# Reshaping a minibinder interface, swap by swap

The target is a DUF4242 domain-containing protein from a Hydrogenedentes bacterium.

Target sequence: MEYRVTWTIDLDADSPEDAARRALEIHRNPESWATHFEVRNPQDRVQEVDLGYPVKTARAETVHVLVPMEDGIVRGVQTFRTAEAAAKAEKKWLRATNIRDEKEREQKSDWGTGIAVWECDLKG

Starting binder: SNPADILSTTIRFKFGKRNFILDIEVDLKKDTYIAIIRDLDDPDGVKVFQGKAGKALFLKLLQ

Backbone model:
Amino acid sequence: MEYRVTWTIDLDADSPEDAARRALEIHRNPESWATHFEVRNPQDRVQEVDLGYPVKTARAETVHVLVPMEDGIVRGVQTFRTAEAAAKAEKKWLRATNIRDEKEREQKSDWGTGIAVWECDLKG
Amino acid sequence: SNPADILSTTIRFKFGKRNFILDIEVDLKKDTYIAIIRDLDDPDGVKVFQGKAGKALFLKLLQ
Repeated sequence: MEYRVTWTIDLDADSPEDAARRALEIHRNPESWATHFEVRNPQDRVQEVDLGYPVKTARAETVHVLVPMEDGIVRGVQTFRTAEAAAKAEKKWLRATNIRDEKEREQKSDWGTGIAVWECDLKG
Repeated sequence: SNPADILSTTIRFKFGKRNFILDIEVDLKKDTYIAIIRDLDDPDGVKVFQGKAGKALFLKLLQ
């Protein structure tokens, strides 16, 4: 059966080209939360499909949150849909700050430098 | 369209000896987030982060 698939996103951008470039970057990102599609069959019926949230009764989404800190100061916040993406980002952060083992991590955390990682549920 | 296009949570955590509250909202349609971090030990210590979900930078956001 032949289907027509449409993916739509609303963006703030500096130009139409800039908007298109940003949309393409989001579409190609496997960590994107923009997983909603409209699927039209040959009978012109449209079904909405969400590859990230296929069950409508699920009111919570598990997310992995990563908070880098330096001297007790928050340096940023990242969110990831998978533990694998969060772990990859955590490793990059630890390497960038030259934290090589658990002993260094514990010592620097006591002084407010390091990275905090959580798994938490988002609710609508 | 899905009425639950905005998901949120609140996280209370400690890091070192400081106490924080983190409020996160994710817009599932736009693939964006906003995060508000409050330092409970500093009444002026509120920071706002926002951007594309899963693409937040680890680069220095404070100078």

All structures and outcomes here are computed predictions about the interface, not measurements.

## Design 1

Three binder swaps come together: phenylalanine 15 to valine, aspartate 31 to leucine and leucine 62 to valine. Phe15 nestles against the target's Met69, Ser109 and the stretch around Gly114. Asp31 hydrogen-bonds to target Ser32 and the Trp33 backbone, while Leu62 has no steady partner.

Given these swaps, the binder is predicted to bind worse, so the start remains the incumbent. The variant cannot be placed reliably; losing the ring or the hydrogen bonds may be responsible.

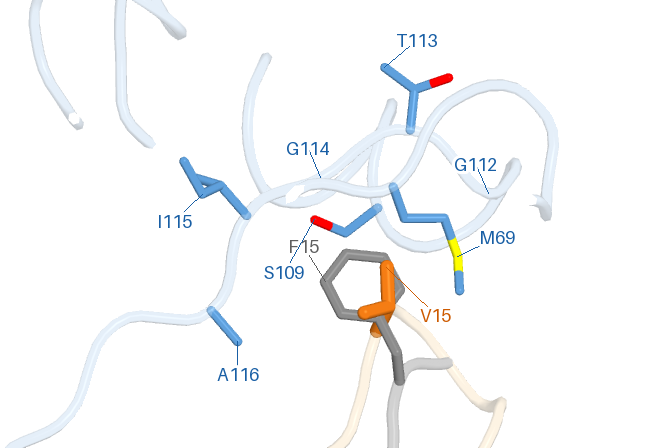
Phenylalanine 15 to valine near target Met69, Ser109 and Gly114, with the old side chain gray, the new one orange and target residues blue. Dashes in these pictures mark polar contacts in a single prediction; some don't hold up in repeat predictions, and the text doesn't count them.

## Design 2

The binder changes serine 8 to tyrosine, isoleucine 24 to leucine and lysine 29 to glutamate. Ser8 pairs backbones with target Lys123, Ile24 touches target Val65 and Thr79, and Lys29 grazes target Ile9 and Asp10.

Predicted affinity stays about level, and the incumbent stands. Tyr8 keeps the backbone bond and leans on Lys123, Leu24 retains Thr79, and Glu29 has no steady contact. Position 8 may be tolerant because its bond needs no particular side chain.

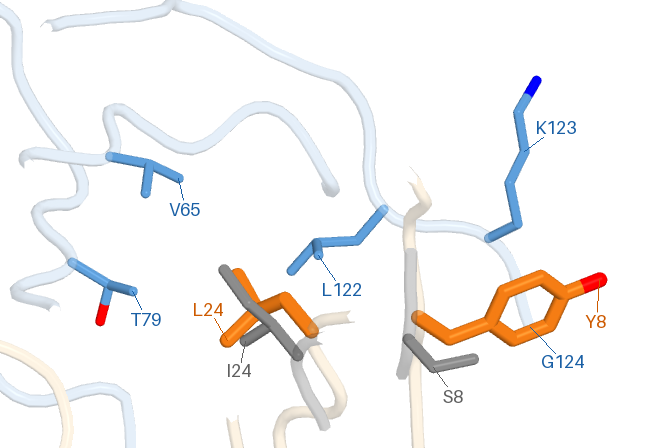
Serine 8 to tyrosine and isoleucine 24 to leucine, with target Val65, Thr79 and Lys123.

## Design 3

The swaps are leucine 22 to alanine and lysine 30 to serine. Binder Leu22 rests on target Val77, and Lys30 brushes target Ile9 and Asp10.

The variant shows reduced predicted binding and is dropped. Its placement is uncertain, but alanine may be too short to cover Val77.

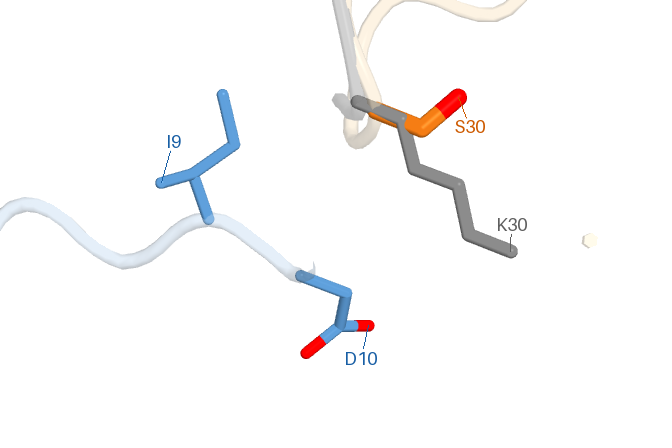
Lysine 30 to serine, with target Ile9 and Asp10.

## Design 4

This design changes leucine 7 to isoleucine and phenylalanine 49 to leucine. Binder Leu7 touches target Glu61, Leu122 and Lys123; Phe49, on the fourth strand, lies along the target loop from Val74 to Val77.

For this pair, predicted binding is lower. No dependable arrangement emerges to explain why, though leucine may cover that loop less well than a flat ring.

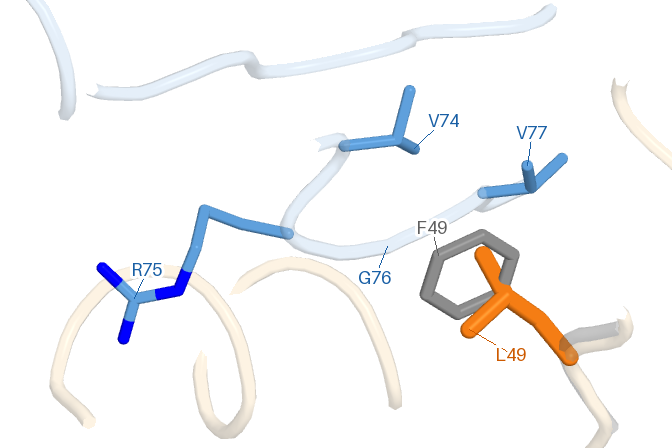
Phenylalanine 49 to leucine, with target Val74 through Val77.

## Design 5

A binder loop receives glycine 54 to serine and alanine 56 to methionine. The old residues hydrogen-bond through their backbones to target Thr79 and Gln78, respectively.

With these swaps, the binder is expected to bind about the same, and the incumbent stays. The binder shifts: Ser54 lets go, Met56 meets Thr79, and binder Ile37 reaches target Val67. Gains and losses may cancel.

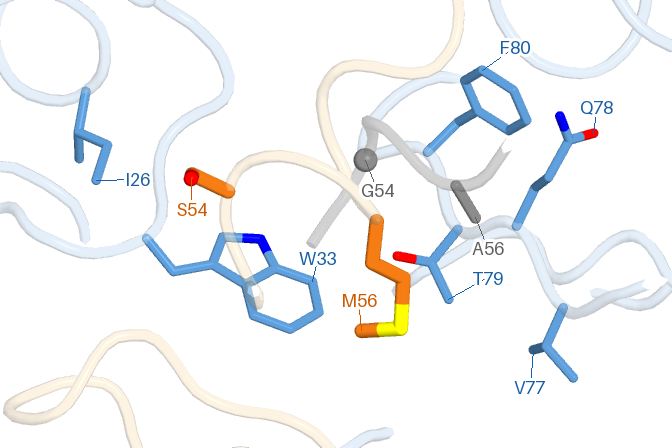
Glycine 54 to serine and alanine 56 to methionine, with target Trp33, Gln78 and Thr79.

## Design 6

The swaps are leucine 7 to lysine and alanine 53 to valine. Binder Leu7 sits against target Glu61, Leu122 and Lys123, and the loop residue Ala53 against target Trp33.

For this variant, predicted affinity rises sharply, making it the incumbent. Lys7 keeps those neighbors and adds the target's terminal Gly124, while Val53 settles against target Phe80 and Arg81. A positive charge plausibly suits the vicinity of Glu61, and valine offers more nonpolar surface, but their contributions cannot be separated.

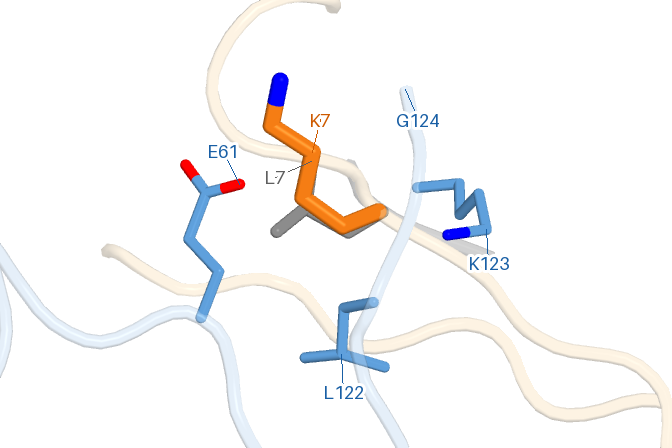
Leucine 7 to lysine, with target Glu61 and Leu122 through Gly124, the old binder overlaid on the new pose.

## Design 7

Next come threonine 9 to valine and aspartate 31 to glutamate. In the incumbent, Thr9 touches target Cys120 and Leu122, and Asp31 forms a salt bridge with target Arg81.

The variant shows improved predicted binding, and both swaps carry forward. Val9 keeps the same partners, while Glu31 lies against target Trp33. Replacing a hydroxyl with a methyl may suit the nonpolar Cys120 and Leu122, although the longer acid could also contribute.

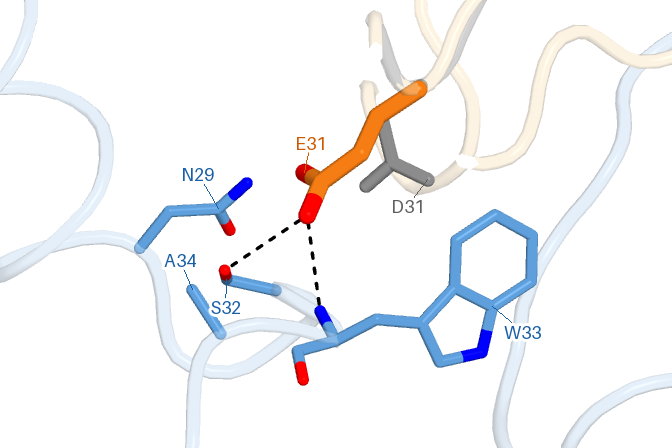
Aspartate 31 to glutamate, with target Ser32 and Trp33, the old binder overlaid on the new pose.

## Design 8

The binder's first strand takes lysine 7 to glutamate and valine 9 to phenylalanine. Lys7 touches the target's tail and forms a salt bridge with its Glu61; Val9 contacts target Cys120 and Leu122.

For these swaps, predicted binding is far lower. Glu7 leaves Glu61 and hydrogen-bonds to the tail's backbone, Phe9 adds target Asp121, and binder Ser8 loses its bonds to target Lys123. Charge repulsion, added bulk or both may disturb the backbone pairing.

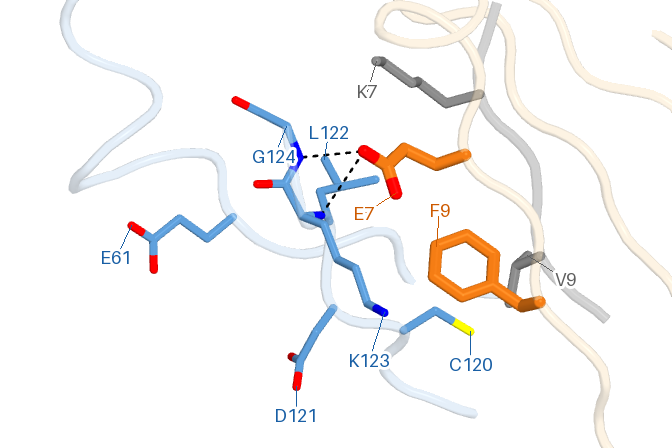
Lysine 7 to glutamate and valine 9 to phenylalanine, with target Glu61 and Cys120 through Gly124.

## Design 9

The swaps are leucine 28 to valine and phenylalanine 49 to tryptophan. Binder Leu28 only skims the target around Trp33, whereas Phe49 spans target Val74 to Val77.

If the binder takes both, it is expected to bind worse. Val28 contacts Trp33, but Trp49 loses Val74, as does binder Lys47. With design 4, this suggests that phenylalanine fits better than a smaller or larger residue, though neither is tested alone.

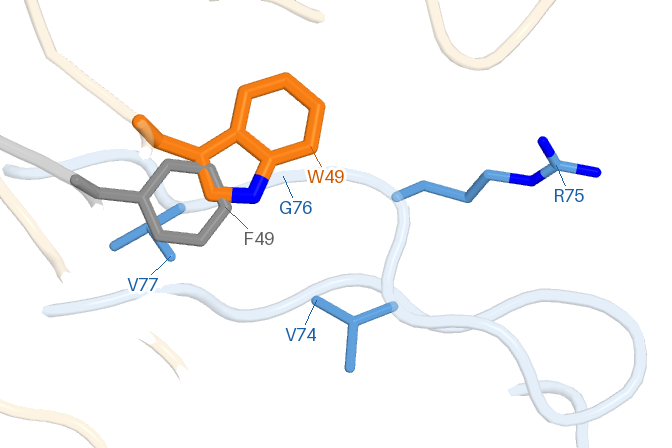
Phenylalanine 49 to tryptophan, with target Val74 through Val77.

## Design 10

This design combines phenylalanine 13 to tryptophan, leucine 28 to threonine and phenylalanine 58 to tyrosine. Binder Phe13 rests on target Trp118, Leu28 grazes target Trp33 and Leu122, and Phe58 meets target Trp93.

Predicted affinity falls steeply relative to the incumbent. The binder shifts, Trp13 adds target Val67 and Met69, Thr28 remains marginal, and Tyr58 disengages. Binder Ile11, Phe20 and Leu22 lose contacts, so the larger ring may displace its neighbors.

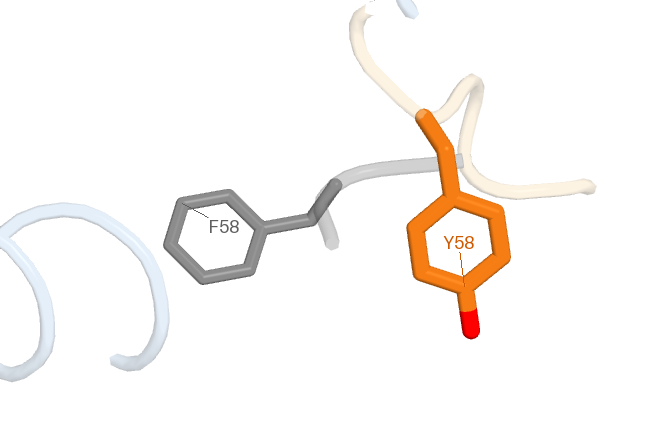
Phenylalanine 58 to tyrosine, the old binder overlaid on the new pose, with no target residue near enough to draw.

## Design 11

Phenylalanine 13 to tryptophan and phenylalanine 58 to tyrosine now come as a pair, replacing the rings against target Trp118 and Trp93.

The variant shows greatly reduced predicted binding. The binder shifts again, with Trp13 on target Val67 and Trp118 and Tyr58 just reaching target Phe80. The loss therefore does not require the swap at position 28.

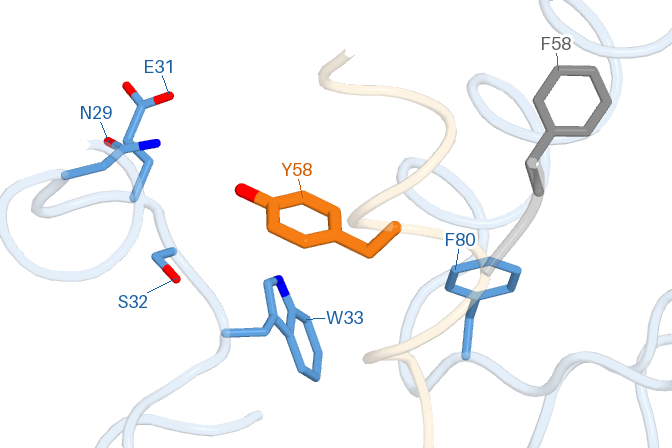
Phenylalanine 58 to tyrosine, with target Trp33 and Phe80, the old binder overlaid on the new pose.

## Design 12

Arginine 18 to lysine joins phenylalanine 13 to tryptophan and phenylalanine 58 to tyrosine. Binder Arg18 has no steady partner; the rings touch target Trp118 and Trp93.

For this trio, predicted binding is far lower. Lys18 grazes target Gly72, Trp13 adds target Val67 and Met69, and Tyr58 is unengaged. Binder Ile11 and Leu22 lose contacts, suggesting that lysine does not repair the disturbed packing.

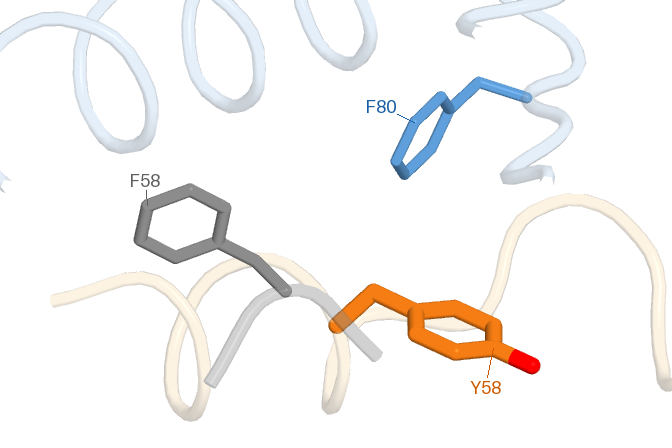
Phenylalanine 58 to tyrosine, with target Phe80, the old binder overlaid on the new pose.

## Design 13

The swaps are glutamine 50 to glutamate, alanine 56 to glutamate and phenylalanine 58 to tyrosine. Binder Gln50 makes no lasting contact, Ala56 touches target Phe80, and Phe58 touches target Trp93.

Given all three, the binder is predicted to bind better, and it becomes the incumbent. Glu56 keeps Phe80 and forms a salt bridge with target Lys92, while Glu50 and Tyr58 lack steady partners. Binder Lys52 pairs with target Glu25, and binder Leu57 and Leu59 meet target Gln78 and Pro68. The charge pairs may explain the gain. Tyr58 is tolerable here, turning suspicion for the preceding losses toward Trp13.

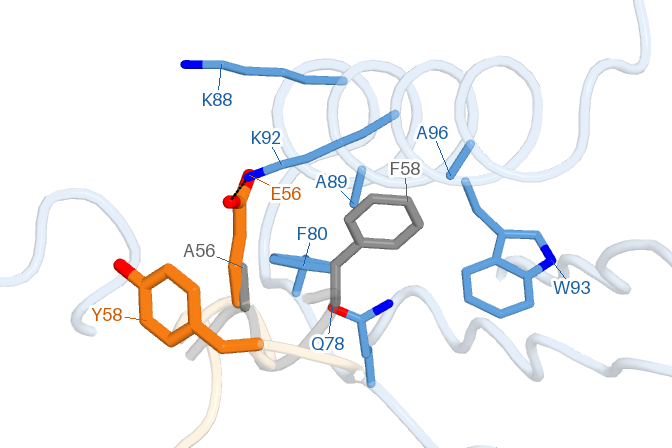
Alanine 56 to glutamate and phenylalanine 58 to tyrosine, with target Phe80, Lys92 and Trp93.

## Design 14

The binder receives phenylalanine 13 to tryptophan and lysine 30 to threonine. Phe13 contacts target Trp118, while Lys30 brushes target Asp12 and Ile26.

For this variant, predicted affinity falls sharply. Trp13 adds target Val67 and Thr30 grazes Ile26, but binder Glu56 loses its salt bridge and Leu57 releases target Gln78. Extra bulk at position 13 may unsettle distant contacts.

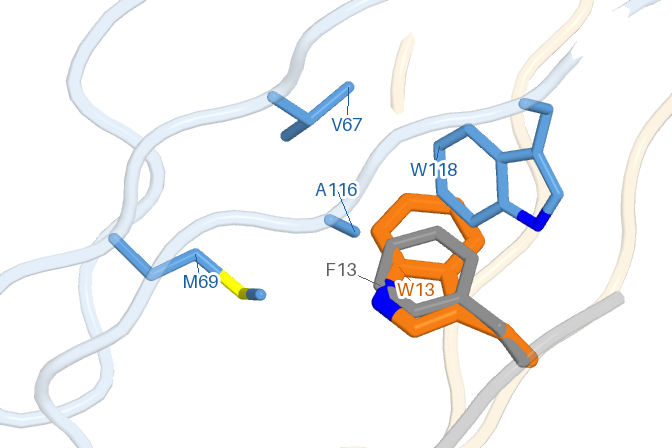
Phenylalanine 13 to tryptophan, with target Val67, Met69 and Trp118.

## Design 15

Phenylalanine 13 to tryptophan accompanies lysine 55 to serine and leucine 62 to lysine. Binder Phe13 meets target Trp118, Lys55 skims target Thr79 and Phe80, and Leu62 rests on target Glu70 and Arg75.

The variant shows much weaker predicted binding. Trp13 again adds target Val67, Ser55 grazes target Asn29, Lys62 disengages, and binder Lys52 loses its salt bridge. Though never tested alone, Trp13 fares badly with varied companions and is the likeliest cause.

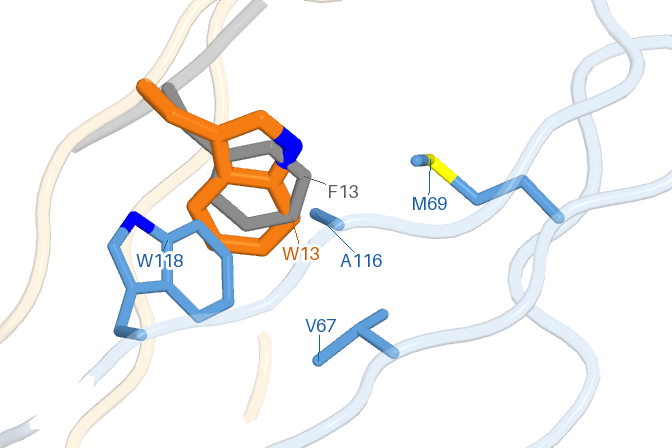
Phenylalanine 13 to tryptophan, with target Val67, Ala116 and Trp118.

## Design 16

The swaps are aspartate 27 to asparagine and leucine 28 to threonine. Binder Asp27 has no steady partner, and Leu28 touches target Trp33.

For this pair, predicted binding is about steady, and the incumbent stays. Asn27 remains unengaged and Thr28 still reaches Trp33, suggesting that this contact does not demand leucine.

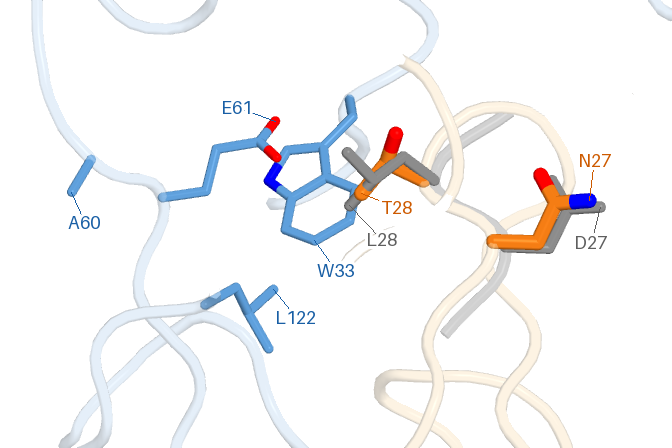
Aspartate 27 to asparagine and leucine 28 to threonine, with target Trp33, Ala60 and Leu122.

## Design 17

The binder changes isoleucine 24 to proline and leucine 57 to lysine. Ile24, on the second strand, contacts target Val65; Leu57 lies against target Gln78 and hydrogen-bonds to it through its own backbone.

With these swaps, the binder is predicted to bind far worse. Both new residues scarcely reach those partners. Proline lacks a backbone amide hydrogen and may disrupt the strand, though lysine could share the blame.

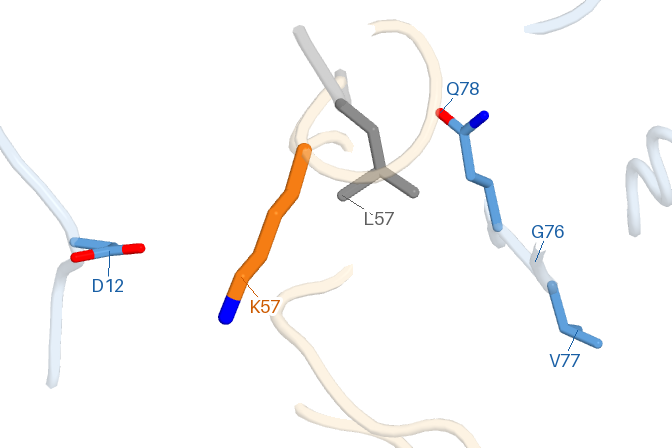
Leucine 57 to lysine, with target Asp12, Val77 and Gln78.

## The resulting binder

Design 13 is the best overall, with a confidently modelled interface and far better predicted binding than the start. It carries Lys7, Val9, Glu31, Glu50, Val53, Glu56 and Tyr58.

Final binder: SNPADIKSVTIRFKFGKRNFILDIEVDLKKETYIAIIRDLDDPDGVKVFEGKVGKELYLKLLQ

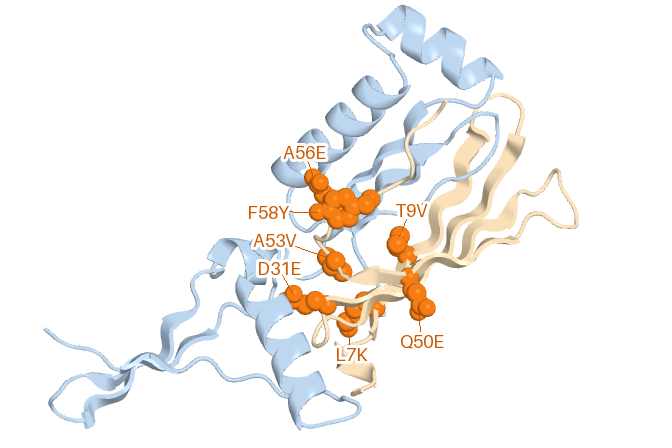
The final complex, with the target pale blue, the binder pale orange and side chains that differ from the start as orange spheres.

## What this target wants

The predictions favor nonpolar side chains of well-matched size on the binder's strands. Val9, Ile11 and Phe13 cover target Leu122, Cys120 and Trp118. Binder Phe15 and Phe20 meet target Met69, Ile24 meets target Val65, and Phe49 covers target Val74 to Val77.

Around this core, they favor lysine at binder position 7 beside the target's tail, an acid at 31 near target Ser32, valine at 53 against target Phe80, and glutamate at 56 facing target Lys92. Backbone bonds from binder Ser8, Gly54 and Leu57 appear to secure the edges.

They disfavor tryptophan at 13 most consistently, even though it adds contacts. Less certainly, because the swaps come in groups, they advise against shrinking 15 or 22, resizing 49, and placing an acid at 7, a ring at 9, proline at 24, leucine at 31 or lysine at 57.